# Side-chain changes in a minibinder against Lsr2

The target is the Lsr2 protein from Streptomyces, or possibly one domain of it.

Target sequence: MPPVELPEDLITLQQAADEEGRRIEHLDGEEQNAQRRVWFNAAAEVHMAVTDWAREQGLNRYDVEKELRQRVRHVPHG

Starting binder: GFSEKEKEERLKKISDELDKLFDEAEKKGFKKRELYGLLANSDGNLNVMIEEYKKIRNKLSSDKELKDKAQKLIDKIEEIKQ

Folding the sequences together gives this model.
Amino acid sequence: MPPVELPEDLITLQQAADEEGRRIEHLDGEEQNAQRRVWFNAAAEVHMAVTDWAREQGLNRYDVEKELRQRVRHVPHG
Amino acid sequence: GFSEKEKEERLKKISDELDKLFDEAEKKGFKKRELYGLLANSDGNLNVMIEEYKKIRNKLSSDKELKDKAQKLIDKIEEIKQ
């Protein structure tokens, strides 16, 4: 079976959420707390979009999330 | 223990059950966005997944049926971990 083909919109959403997460470590105090909230909302958006798309495709959300992580984070970091 | 293939199949079923639980919760007035927001980046780590599901259980604690269903999913993940 070929891998699940992911829409570019999901990949873009996941990349954007990961970028927001990376910004947290470069902040402190109130700015860091605000960035954590931004990241939380971005992560929620990804999960909701993945869930909706998986249901439309008749796929399991777990499989779609796994494939999405591989596509966005294909560089091995252990 | 379970093989990696068996662990993956069990986790797929647990994830499907969680999604159904969130649908039930929404019908009872819970907000699915808040529940899905707790499913941050587990990256396949069972310890992280358990902690996420515990947060979900706590969010659902005002409804015993939903809380108990969430706890059963936590127990299934812990069984895989052992």

All structures and binding effects here are model predictions, and experiments might show something different.

## The contacts with target Arg55 and Met48

The first design changes binder Asp23 to Glu, and with this mutation in place the binder is predicted to match the starting sequence, which remains the current lead. Asp23, on helix 1, forms a salt bridge with target Arg55. Glutamate keeps the charge but is one carbon longer and finds no steady partner, so the bridge appears to contribute little.

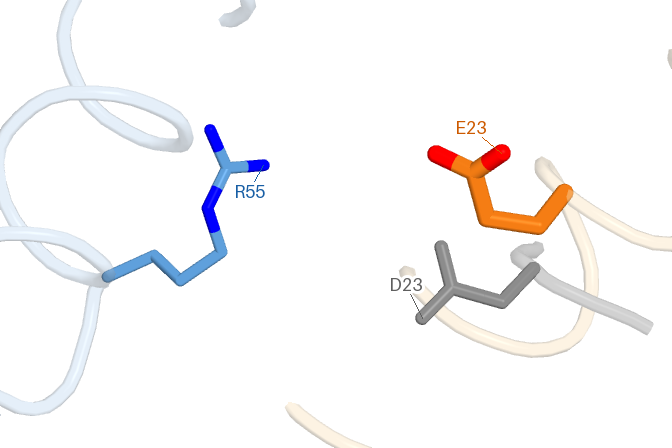
Binder Asp23 to Glu beside target Arg55, with the old side chain in gray, the new one in orange and the target in blue. In every panel, a dashed line is a polar contact in that particular model; the description keeps to bonds found in a majority of the models.

Against the current lead, the Arg33 to Gly variant ties on predicted affinity. Arg33, on binder helix 2, rests against target Met48, whereas glycine only grazes target Phe40, Ala44 and Met48. That packing seems dispensable.

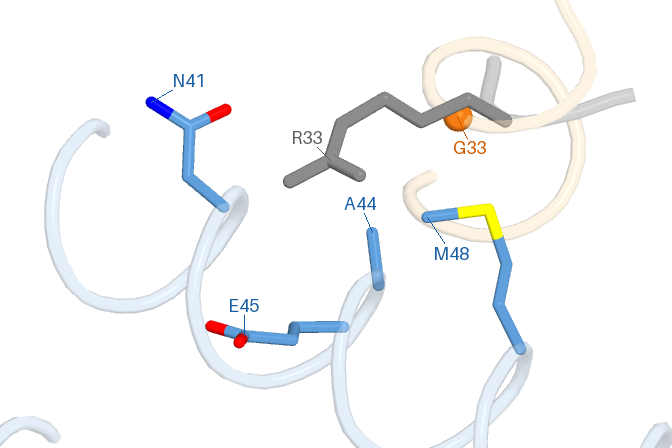
Binder Arg33 to Gly, with target Ala44, Glu45 and Met48.

For the binder carrying Asp23 to Ser, the modelled association is on par with the current lead. Neutral serine gives up the bridge to target Arg55. Meanwhile, binder Lys32 no longer lies near that like-charged arginine, and binder Leu38 meets target Phe40, which may offset the loss.

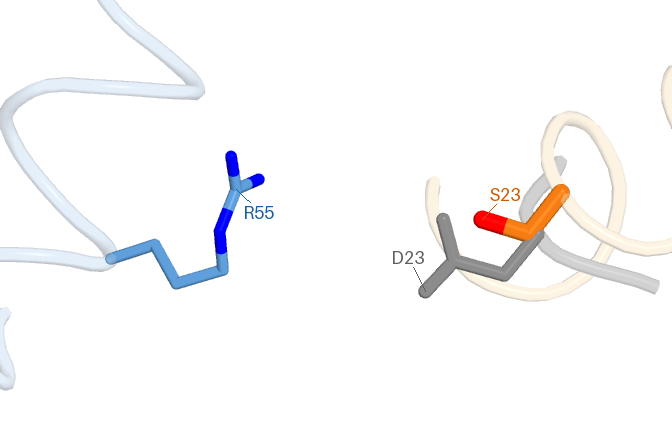
Binder Asp23 to Ser, with target Arg55.

Arg33 to Lys leaves the binder no more or less sticky in the model. Lysine keeps the contact with target Met48 and adds a salt bridge to target Glu45. An extra ion pair need not help, since both charges must shed some water to form it. None of these mutations is kept.

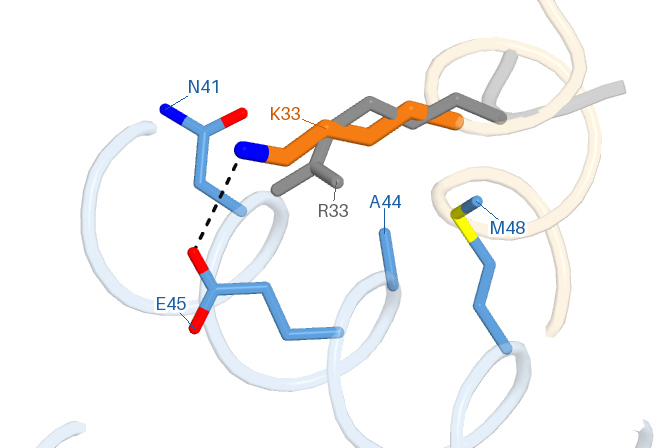
Binder Arg33 to Lys, with target Glu45 and Met48.

## Helix 1 and the loop after helix 2

With the current lead as the baseline, Lys12 to Arg raises predicted affinity, and this design becomes the lead. Both residues, on binder helix 1, make a backbone hydrogen bond with target Asn60, lie against target Asn60, Tyr62 and Asp63, and form a salt bridge with Asp63. The contacts therefore do not explain the gain, although arginine's broad, flat guanidinium group may suit a carboxylate beside an aromatic ring.

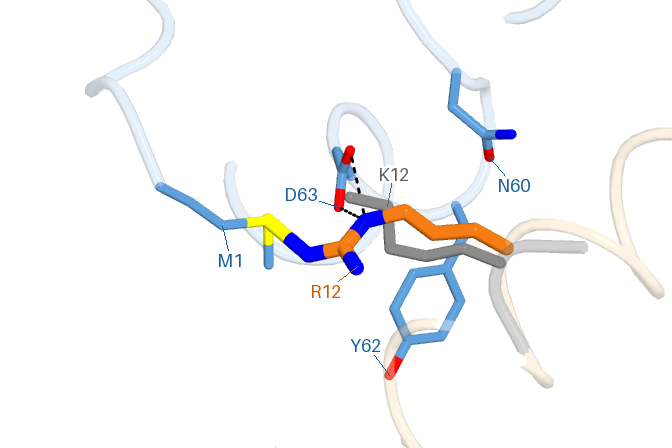
Binder Lys12 to Arg, with target Asn60, Tyr62 and Asp63.

With binder Asn41 changed to Leu, the design is expected to match the current lead. This loop asparagine only brushes target Trp39, while leucine settles against target His47. The new packing brings no evident benefit, and Asn41 stays.

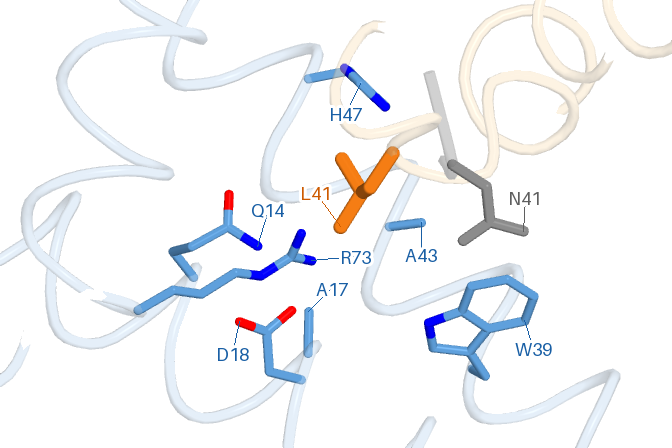
Binder Asn41 to Leu, with target Gln14, Trp39, His47 and Arg73.

Against the current lead, the Arg12 to Tyr variant loses on computed affinity. Tyrosine retains the backbone hydrogen bond with target Asn60 and still touches target Asp63, but loses both the salt bridge and the packing against target Tyr62. A flat group without positive charge is apparently not enough here.

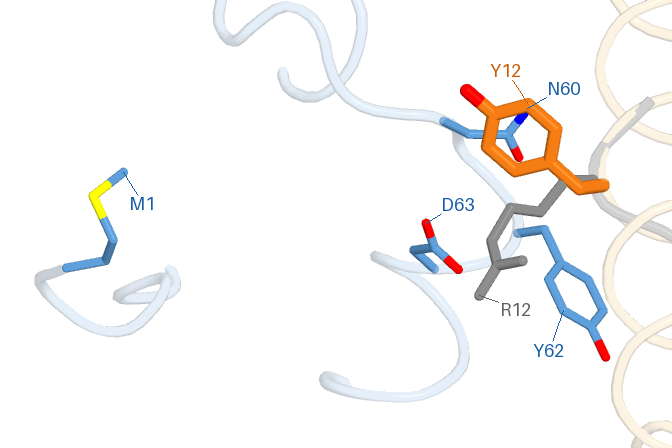
Binder Arg12 to Tyr, with target Asn60, Tyr62 and Asp63.

## The helical faces opposite target Phe40 and Tyr62

For the binder carrying Arg12 to Lys, Asp23 to Glu and Gly37 to Ala, association is predicted to be disfavored relative to the current lead. Lys12 still pairs with target Asp63 but lacks the backbone hydrogen bond with target Asn60. Glu23 holds the bridge to target Arg55 this time, and Ala37, on helix 2, sits against target Phe40, which glycine hardly reaches. Undoing the earlier gain at position 12 is a plausible cause, but this design cannot separate the three effects.

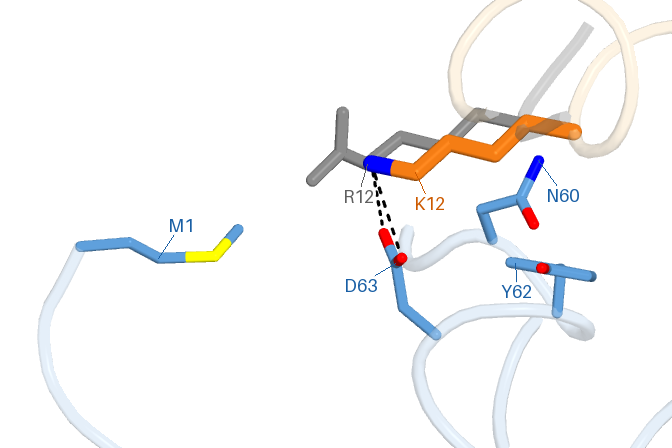
Binder Arg12 to Lys, with target Asn60, Tyr62 and Asp63.

Together, Arg33 to Trp, Glu34 to Ile and Gly37 to Leu render the binder far less sticky than the current lead in the model. On helix 2, position 33 loses target Met48 and position 34 loses its faint touch on target Phe40, with neither finding a lasting replacement. Leu37 does contact target Phe40 and Ala44. Its bulk might hinder the helix's approach, or the two lost charges might matter; no single mutation can be blamed.

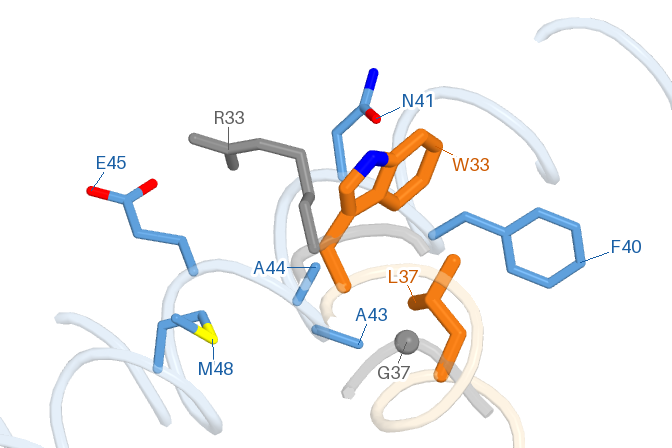
Binder Gly37 to Leu and Arg33 to Trp, with target Phe40, Ala44 and Met48.

Relative to the current lead, Ser15 to Trp lowers predicted affinity. Ser15, on binder helix 1, makes a backbone hydrogen bond with target Arg61. Tryptophan trades this for packing against target Arg61, Tyr62 and Glu65, while binder Arg12 loses its backbone hydrogen bond with target Asn60. The large ring probably disturbs a close polar fit.

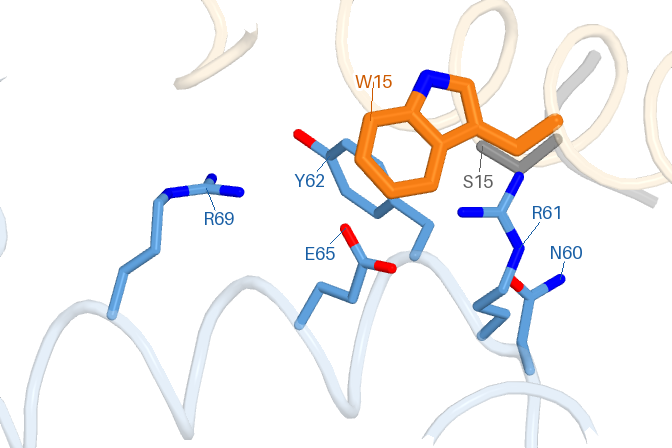
Binder Ser15 to Trp, with target Asn60, Arg61, Tyr62 and Glu65.

With Glu8 to Gly, Asp19 to Glu and Arg33 to Met in place, the binder is predicted to underperform the current lead by a wide margin. In the lead, binder Glu8 touches and hydrogen-bonds to target Tyr62 and pairs with target Lys66. Binder Asp19 pairs with target Arg61, and binder Arg33 leans on target Met48. The variant cannot be placed reliably on the target, so its contacts are unknown. Disturbing two helix 1 salt bridges at once is one possible explanation.

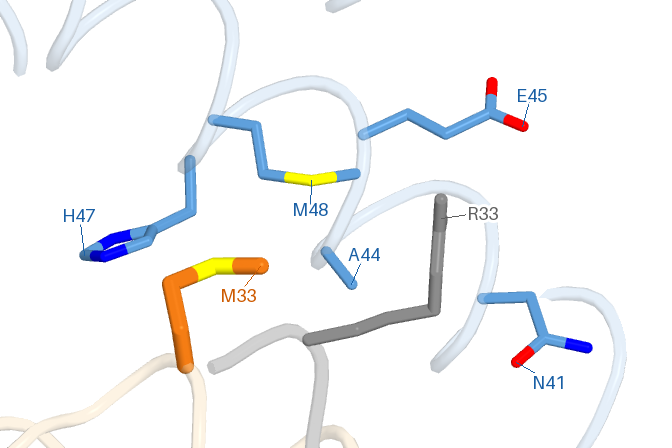
Binder Arg33 to Met, with target Ala44, Glu45 and Met48.

## The loop near target Arg69 and Arg73

Against the current lead, the variant combining Gly1 to Ser, Leu38 to Ala and Gly44 to Asp wins on predicted affinity, and all three mutations are carried forward. Binder position 1 has no stable target contact either way, and Ala38 keeps little of leucine's contact with target Phe40. In the loop, Asp44 adds a salt bridge to target Arg69. Elsewhere, binder Tyr36 gains a hydrogen bond to target Thr51, binder Ala40 a backbone hydrogen bond with target Arg73, and binder Asn41 packing against target His47. The new charge pair is an attractive explanation, but the credit belongs to the set.

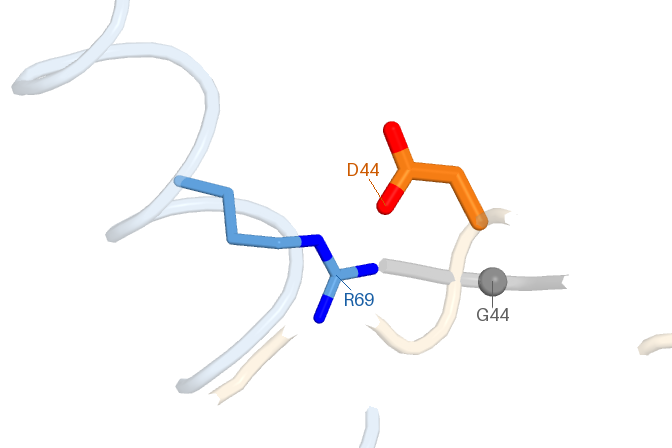
Binder Gly44 to Asp, with target Arg69.

For the binder carrying Asn41 to His, computed association is on par with the new lead, which stays. Histidine keeps contact with target His47 and Arg73 and adds a hydrogen bond to His47, but drops asparagine's hydrogen bonds to target Gln14 and Arg69. Binder Tyr36 gains packing against target Thr51, while binder Ala40 and Asp43 lose their bonds to target Arg73 and Arg69, respectively. The loop seems to have several comparable arrangements.

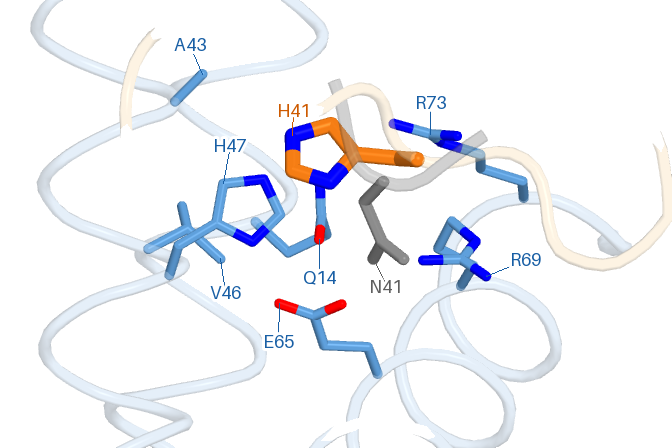
Binder Asn41 to His, with target Gln14, His47, Arg69 and Arg73.

Asp43 to Thr is predicted to make the binder stickier, and this design becomes the current lead. Asp43 pairs with target Arg69 but also lies near the negative target Glu65, whereas threonine only skims target Arg69 and Arg73. Removing the repulsion may outweigh losing the bridge, especially as binder Asp44 already engages Arg69. Neighbors adjust too: the backbone hydrogen bond from binder Ala40 to target Arg73 gives way to one from binder Ser42, binder Tyr36 closes on target Thr51, and binder Asn41 releases target Gln14 and His47.

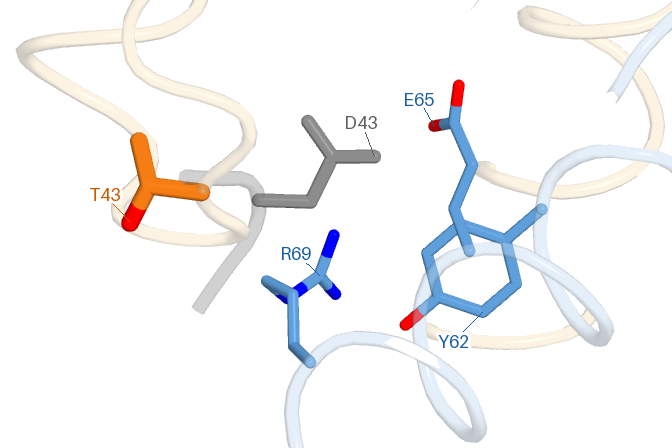
Binder Asp43 to Thr, with target Tyr62, Glu65 and Arg69.

## Helix 1 near target Lys66 and Asp63

With the current lead as the baseline, Glu8 to Trp sharply lowers modelled affinity. The salt bridge to target Lys66 disappears, and the binder docks differently, with Trp8 against target Phe40, Ala43, Ala44 and His47 and hydrogen-bonded to that histidine. These contacts apparently fail to make up for abandoning the original arrangement.

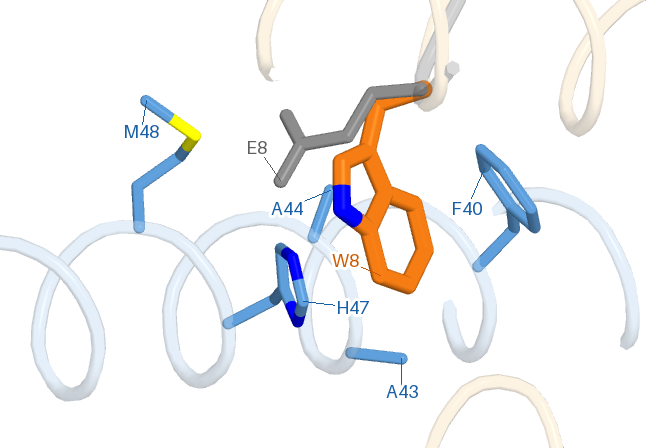
Binder Glu8 to Trp, with the old binder laid onto the new pose, beside target Phe40, Ala43, Ala44 and His47.

With Arg12 to Lys as its only mutation, the binder is expected to underperform the current lead. Lysine makes the same kinds of contact with target Asn60, Tyr62 and Asp63, and binder Ser15, Asp16 and Ser42 even gain hydrogen bonds with target Arg61, Asn60 and Arg69, respectively. The contacts again offer no explanation, but the preference for arginine now holds in two backgrounds.

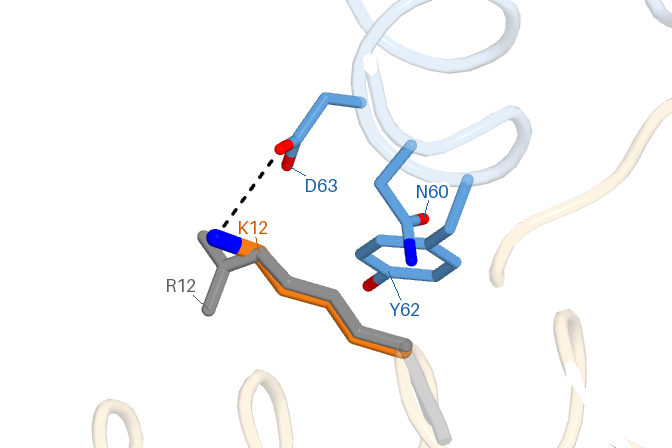
Binder Arg12 to Lys, with target Asn60, Tyr62 and Asp63.

## The whole interface

The best design carries Gly1 to Ser, Lys12 to Arg, Leu38 to Ala, Asp43 to Thr and Gly44 to Asp. It is predicted to bind far better than the starting binder, and its interface is modelled with confidence.

Final binder: SFSEKEKEERLRKISDELDKLFDEAEKKGFKKRELYGALANSTDNLNVMIEEYKKIRNKLSSDKELKDKAQKLIDKIEEIKQ

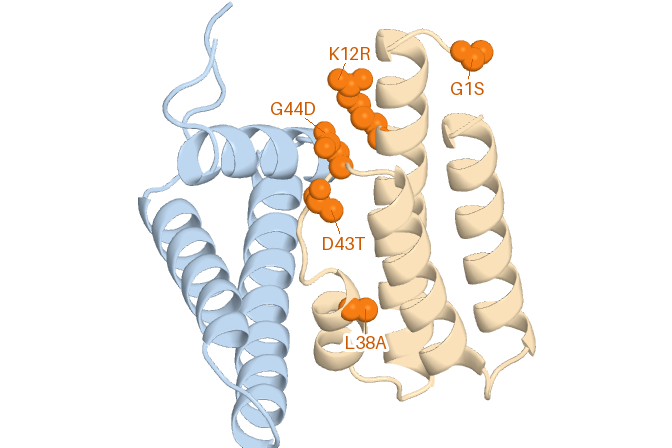
The final complex, with the target in pale blue, the binder in pale orange and side chains that differ from the start as orange spheres.

The predictions favor a binder whose helix 1 complements the charges from target Asn60 to Lys66. The clearest preference is arginine at binder position 12, facing target Asp63, over lysine or tyrosine. Around it, the favored design keeps acidic Glu8 for target Lys66 and small Ser15 beside target Arg61. Binder Leu11 covers target Tyr62 and binder Asp19 pairs with target Arg61, though neither is tested alone.

On helix 2, binder Tyr36 and Leu39 supply aromatic and aliphatic packing around target His47, but are never varied. In the loop, the predictions favor neutral threonine at position 43 alongside aspartate at 44, which faces target Arg69. Binder positions 23, 33 and 41 tolerate the single mutations tried without improving.

The predictions argue against tryptophan at binder position 8 or 15, against giving up Arg12, and against loading positions 33, 34 and 37 with bulky hydrophobic residues together. On this surface, well-placed charge appears to count for more than added bulk.